# Mutations in a minibinder against probable N-acetyltransferase 14

A lysine projected from a helix at the binding site of probable N-acetyltransferase 14, from saccharomyceta, offering a binder both a charged tip and a long hydrocarbon stem. Beside that helix lay a strand near the target's N-terminus.

Target sequence: MAASSTSPITTRKARLDDATHVTHLGAHVFTVTYGHSLAAEELQAYLDEAYSVEAFTKDIVDPNKDLILAVNSEGIIVGFALLTRGSSEPCIAHLERYVELQRLYVSTAYQGYGVGKILAKQLEAMAREQGFKYMWLGVWEENHKAQKVYEKLCYELVGDRDFVVGGVVQTGLIMLKEL

Starting minibinder, 94 residues: MKKRYVIRFESFEELREAVERLDEELRREFLEFLELIAPYVPKDAIEVRLVYDEDIEFLTVSVETEEEVEFFSVEAESEFGLALIEQLRRILGR

Backbone model:
């Protein structure tokens, strides 16, 4: 398409035979983001539970979730994002018709190429088509890079929550966008 | 102002046939996208839609079967997207 100075990035729904590649990509990006804050055995235990082929296979077939891939012109998966219906947090529970942008991961080789923006725009378009008025997400308070990305996409901070990774309590910021 | 354009096709084959009748510049670029998605398009489609969303500059091919709907999207500037919609509507008489 004439909009890109490089080969186009195409989005599509994940299929079952994508689960292994998605798992490896997600585990790698999580490790790069959080790995310095965890002991090796705690990191591996978390990855085995949350970033397994079995876990992503369940996401692919879950009727309340849409796992969307970003694919380059060579057919290589360079990112993914998960749209999740039915999840909530206290700071947004008063709103009507909201949906979660859960997990947005971009290959380290493709960071800075707009892949994250493409994935977010695709999920927002899907959410609008599905009748949602709001999209929300959680982002680690120490992940300042991701926070800036979401701010540029017009998400606003509305609260926070605790979450546990490897036995360590972390703070997640809750950001919200009206679609 | 809402700027979303939709063209419906009975099949992916009908879309491909219409694309062959586009001006060369539009045909060449849009065929690149169609070639990338073709392996993933369900053979038993009952409806295919081409959607251009000018607000976010996304061109989407959606394919509906009796069981599911598949989506394939790519970014497209409004000059390209609007020209594509215009020519396809003219080709189809719609």
């Amino acid at each position: 398409m004439a909009a890109s100075s490089t080969s186009p990035i195409t989005t599509r729904k994940a299929r079952l035979d994508d689960a292994t590649h998605v798992t490896h990509l997600g585990a790698h990006v999580f490790t790069v983001t959080y790995g310095h804050s965890l002991a090796a055995e705690e990191l591996q235990a978390y990855l085995d539970e949350a970033y397994s082929v079995e876990a992503f296979t369940k996401d692919i077939v879950d009727p309340n979730k849409d796992l969307i891939l970003a694919v380059n012109s060579e057919g290589i998966i360079v990112g993914f994002a998960l749209l999740t219906r039915g999840s909530s947090e206290p700071c947004i529970a008063h709103l009507e018709r909201y949906v979660e942008l859960q997990r947005l991961y971009v290959s380290t080789a493709y960071q800075g190429y707009g892949v994250g923006k493409i994935l977010a725009k695709q999920l927002e378009a899907m959410a609008r088509e599905q009748g949602f008025k709001y999209m929300w997400l959680g982002v680690w308070e120490e992940n300042h890079k991701a926070q800036k990305v979401y701010e540029k996409l017009c998400y606003e901070l509305v609260g926070d929550r605790d979450f546990v990774v490897g036995g360590v309590v972390q703070t997640g910021l809750i950001m919200l966008k009206e679609l | 102002m809402k700027k979303r354009y939709v063209i419906r096709f009975e099949s992916f084959e009908e879309l491909r046939e219409a694309v062959e009748r586009l001006d060369e510049e539009l045909r060449r670029e849009f065929l690149e996208f169609l070639e990338l998605i073709a392996p993933y398009v369900p053979k038993d489609a009952i409806e295919v839609r081409l959607v251009y969303d000018e607000d976010i500059e996304f061109l989407t091919v959606s394919v509906e079967t009796e069981e599911e709907v598949e989506f394939f999207s790519v970014e497209a500037e409004s000059e390209f997207g609007l020209a594509l919609i215009e020519q396809l509507r003219r080709i189809l008489g719609r």

All structures and binding changes described here were computed predictions, and none was measured.

In the starting design, the binder's fourth strand ran along target T11 to K13, while its second helix lay against target P8, T10 and nearby residues. Binder I56, F58 and E75 gathered around the lysine, target K121.

## E75->D

E75->D appeared to improve predicted binding. On the binder's fourth strand, glutamate had rested against target I118 and formed a salt bridge with K121. Aspartate kept both contacts and added a backbone hydrogen bond with target M1, so the shorter acid may have fitted more compactly. At target K13, a salt bridge from binder E68 replaced a hydrogen bond from binder V69. This variant became the running best.

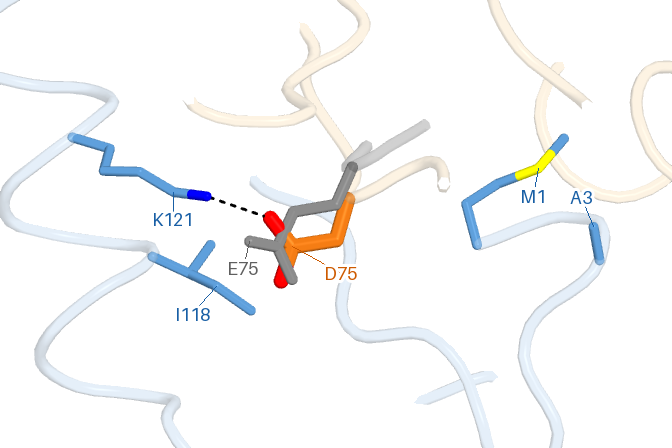
E75->D near target M1, I118 and K121, with the old side chain gray, the new one orange and target residues blue. The close-ups each come from a single predicted structure, whose polar contacts are dashed; only those that persist from model to model count as bonds in the text.

## E70->Y

E70->Y likely made a far looser binder than the running best, as modelled. The fourth-strand glutamate had touched target K13 and paired with R15. Tyrosine found no lasting partner, and binder F71 lost contact with target M126 and E129. Removing an acid beside two basic residues plausibly caused the decline, and the variant was set aside.

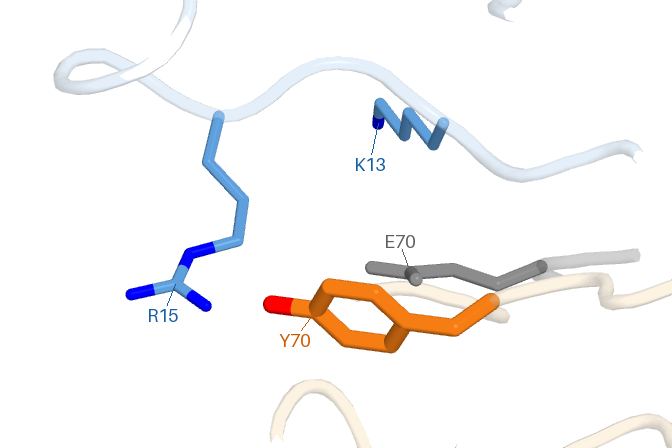
E70->Y beside target K13 and R15.

## S73->L

Judged against the running best, the S73->L variant's predicted hold was far looser. Binder S73 had paired its backbone with target T11 and hydrogen-bonded to Q122. With leucine, the binder could not be placed reliably on the target. A larger, nonpolar side chain probably suited this polar spot poorly, and serine stayed.

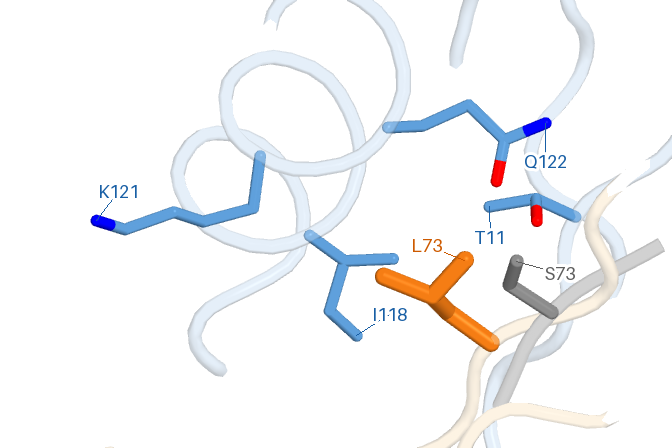
S73->L among target T11, I118, K121 and Q122.

## F33->T, L36->S and E77->Y

For F33->T, L36->S and E77->Y together, predicted binding was lower. On the binder's second helix, F33 had covered target M1 and T10, and L36 had met target S73. Their small polar replacements only grazed T10, while binder loop position 77 made little contact in either form. The binder shifted, gaining salt bridges to target R128 but losing the one to K121 and its backbone pairing with T11. Lost hydrophobic packing may have been responsible, and none of the three was kept.

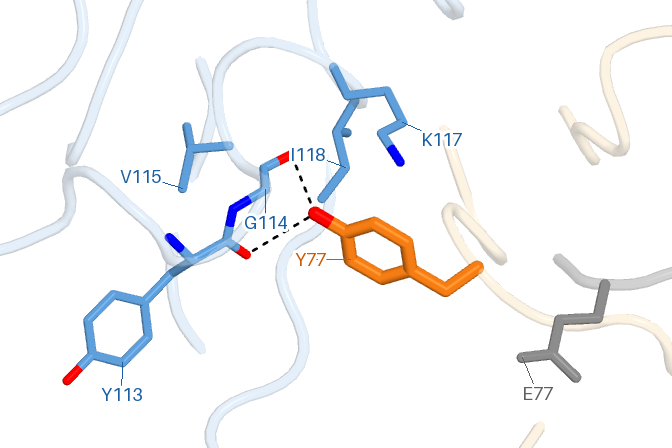
E77->Y near target Y113, K117 and I118, with the old binder laid onto the new pose.

## R49->H

The predicted effect of R49->H on binding was a reduction. Arginine had reached from the binder's second strand to form a salt bridge with target E129. Histidine, shorter and mostly uncharged, made no stable contact, which suggested that reach and charge mattered here. Arginine was retained.

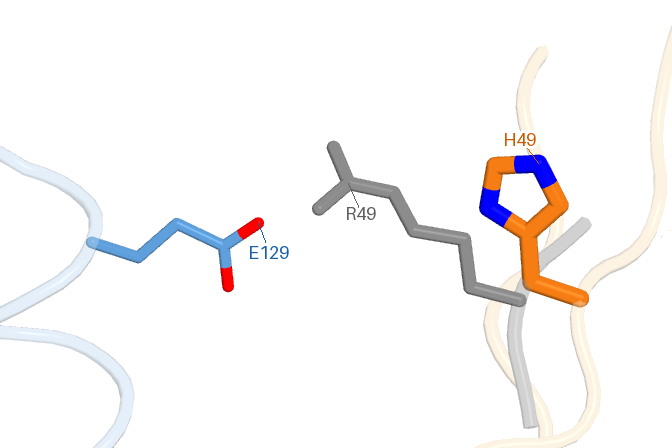
R49->H opposite target E129.

## E29->F, S73->Y and F80->E

E29->F, S73->Y and F80->E appeared to impair predicted binding severely, leaving no dependable model of the complex. In the binder's helices, E29 had brushed the target's first three residues, and F80 had lain against target M1 and A3. Bulk at binder position 73 was a reasonable suspect, given the leucine result, but the mutations could not be separated. All were discarded.

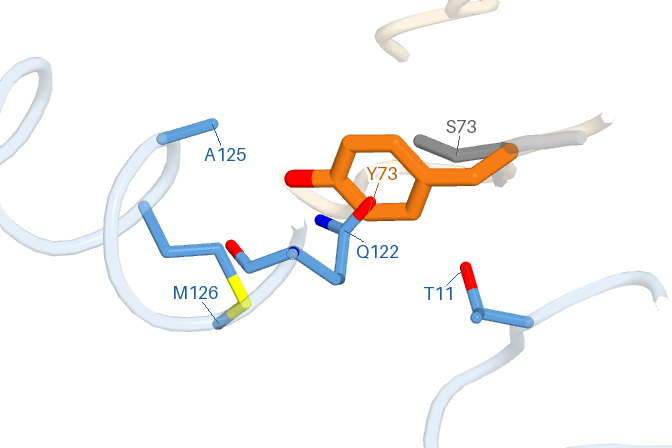
S73->Y near target T11, Q122, A125 and M126, with the variant laid onto the earlier pose.

## F58->R and S73->M

F58->R with S73->M was predicted to give a much looser binder, again with no reliable placement. On the binder's third strand, F58 had nestled against target I118, K121 and Q122. Arginine would bring positive charge near that lysine, while methionine lacked the serine hydroxyl that had bonded to Q122. Either could have done harm, and neither was kept.

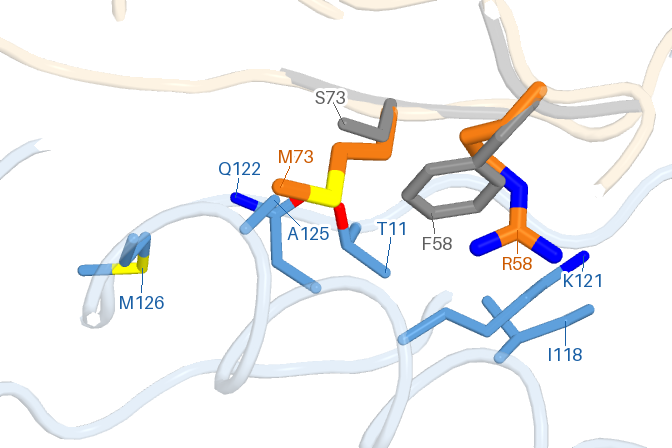
F58->R and S73->M near target T11, I118, K121 and Q122, with the variant laid onto the earlier pose.

## E68->N and E70->Y

Against the running best, the variant with E68->N and E70->Y had a firmer predicted hold. Binder loop residue 68 exchanged its salt bridge with target K13 for packing and a hydrogen bond to that residue's backbone. The binder shifted, and its Y70 settled against target T10 and R12. Binder L36 and Y40 moved onto target P8, and binder R4 reached target E129.

The same tyrosine had fared badly alone, so its effect depended on position 68. Asparagine perhaps permitted an alignment that gave the ring a surface to lie on. Both mutations were carried forward.

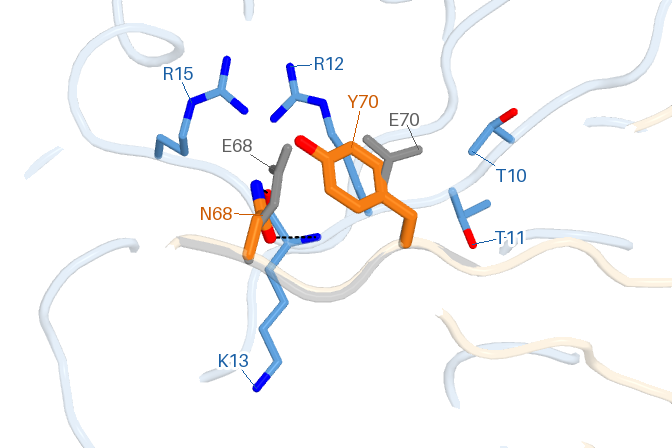
E68->N and E70->Y along target T10 to K13 and R15, with the old binder laid onto the new pose.

## F71->W

For F71->W, computed binding was higher. In the shifted fourth strand, phenylalanine had paired its backbone with target T11 and touched T11 and Q122. Tryptophan preserved these contacts and also reached target R12, K13, I68 and M126. Its larger ring seemed to fill the space between the target's strand and helix more completely, and it joined the running best.

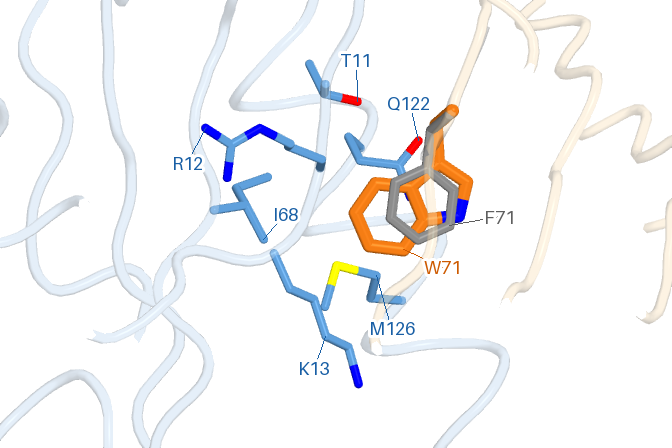
F71->W among target T11, R12, K13, I68, Q122 and M126.

## F30->Y, D55->A and E57->R

The modelled effect of F30->Y, D55->A and E57->R was an improvement. Binder loop residue 55 gave up its salt bridge to target R128 and rested against it instead, while binder D53 took over the bridge. Binder I56 moved its packing from target K121 to E124. Binder residue 30 lost its contact with target M1, and residue 57 still only skimmed K121. The rearrangement around R128 offered a possible explanation, though no mutation was tested alone. All three were kept.

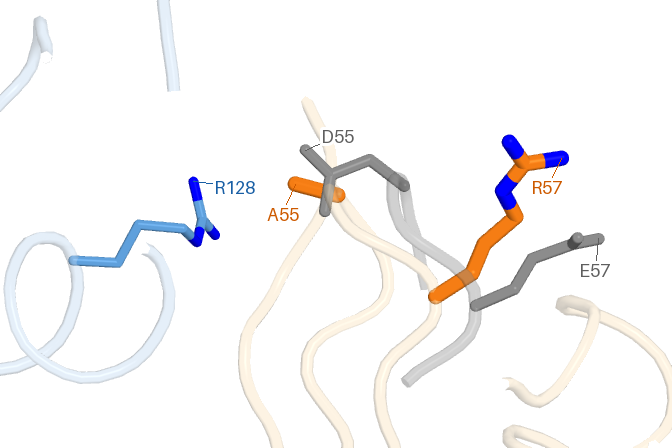
D55->A and E57->R beside target R128.

## I56->N and Y70->K

I56->N with Y70->K appeared to weaken predicted binding greatly. The binder's loop isoleucine had lain against target E124 and A125. Asparagine lost A125 but formed hydrogen bonds to target E124 and K177. Lysine surrendered the tyrosine's packing against target T10 and R12 and put a like charge near that arginine. The new bonds apparently could not offset the lost packing, and the variant was dropped.

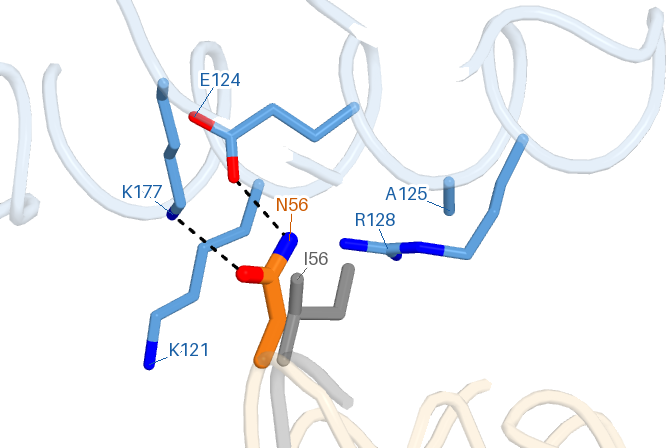
I56->N near target K121, E124, A125 and K177.

## F58->D, V69->S and D75->P

F58->D, V69->S and D75->P were predicted to make a far looser binder. Binder D58 traded aromatic packing for a salt bridge with target K121, and binder S69 kept the backbone pairing with target K13. Proline removed binder D75's salt bridges to target K117 and K121 and may also have distorted the strand. The running best was unchanged.

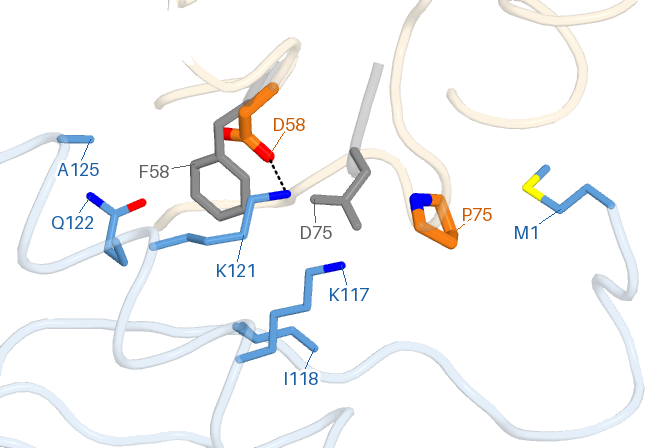
F58->D and D75->P near target K117, K121 and Q122.

## L36->Y, I56->N and F58->Q

With L36->Y, I56->N and F58->Q, the computed hold was much looser than that of the running best. Binder Y36 kept contact with target P8 and added hydrogen bonds to the backbone of T6 and S7. Binder N56 bonded to target K121 and R128 but left E124 and A125, while binder Q58 lost target Q122. Again, polar contacts seemed a poor exchange for hydrophobic cover of the target helix, and the mutations were not kept.

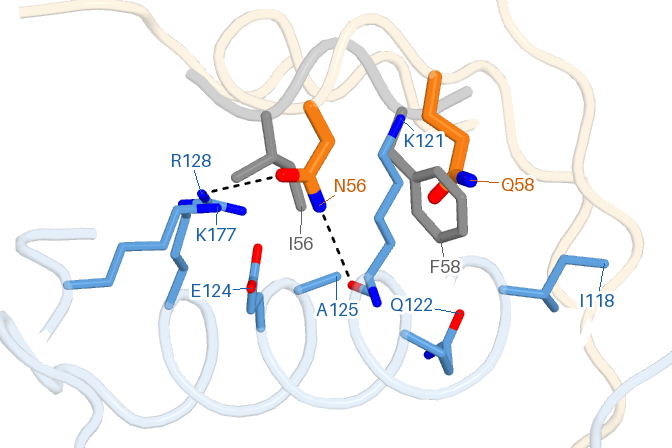
I56->N and F58->Q near target K121, Q122, E124, A125 and R128.

## S73->Q and D75->L

For S73->Q with D75->L, predicted binding was far lower. Binder S73 by now only grazed target Q122, and glutamine made hydrogen bonds to both T11 and Q122. Leucine, however, forfeited the salt bridges to target K117 and K121, and binder F58 lost contact with Q122. Lost charge, crowding by glutamine or both could have explained the result. Neither mutation was retained.

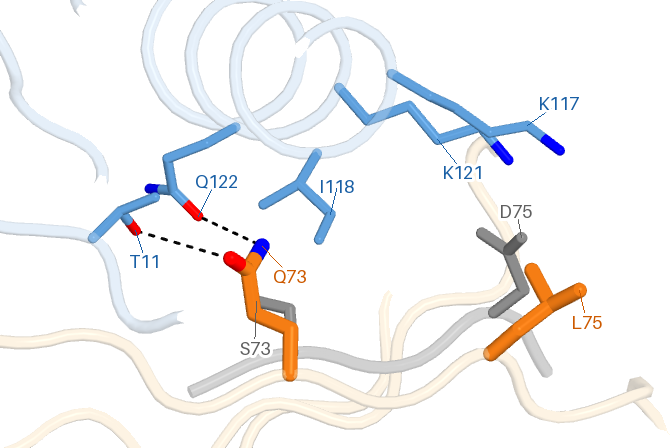
S73->Q and D75->L near target T11, K117, K121 and Q122.

## V74->A

The predicted effect of V74->A was about neutral. Although the position lay on the binder's fourth strand, neither residue made steady contact with the target, which probably explained the tolerance. The running best kept valine.

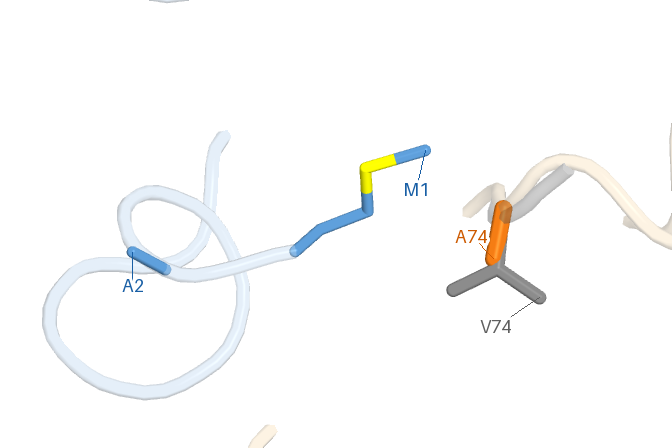
V74->A with target M1 and A2.

## F58->N and D75->L

F58->N with D75->L appeared to impair modelled binding. Asparagine scarcely reached the helix where phenylalanine had covered target K121 and Q122. Leucine touched target K117 but could not replace the aspartate's two salt bridges. Both losses may have contributed, and the variant was set aside.

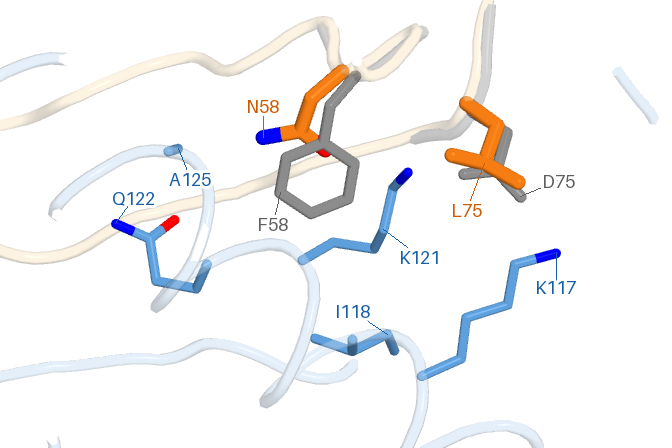
F58->N and D75->L near target K117, K121, Q122 and A125.

## The overall best design and what the target favored

The best design carried F30->Y, D55->A, E57->R, E68->N, E70->Y, F71->W and E75->D. It ranked far above the start in predicted binding, and its interface was modelled with confidence.

Final sequence: MKKRYVIRFESFEELREAVERLDEELRREYLEFLELIAPYVPKDAIEVRLVYDEAIRFLTVSVETEENVYWFSVDAESEFGLALIEQLRRILGR

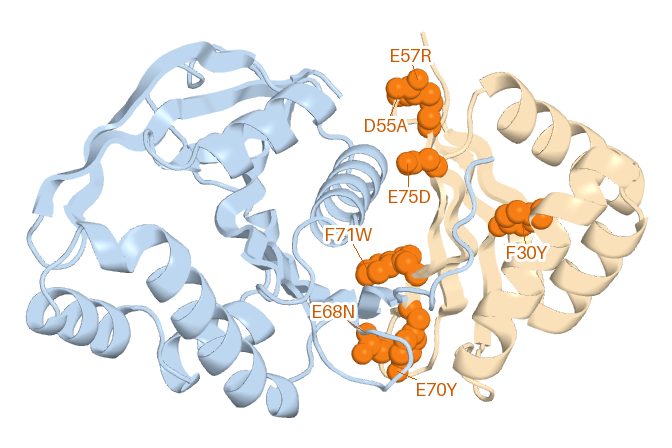
The final complex, with the target pale blue, the binder pale orange and side chains that differ from the start as orange spheres.

The predictions favored a binder strand paired through the backbones of residues 69 and 71 with target K13 and T11. Along it, they preferred tryptophan at 71, and tyrosine at 70 when asparagine occupied 68. Against the target helix, they favored hydrophobic binder residues at 56 and 58, flanked by complementary charges: binder D75 for target K117 and K121, binder D53 for target R128, and binder R49 for target E129.

Every variant that enlarged binder S73, made position 56 or 58 polar, or removed the charge at 49 or 75 ranked lower, although most of those mutations came in combinations. The predictions thus favored keeping position 73 small and avoiding the exchange of hydrophobic packing for extra hydrogen bonds.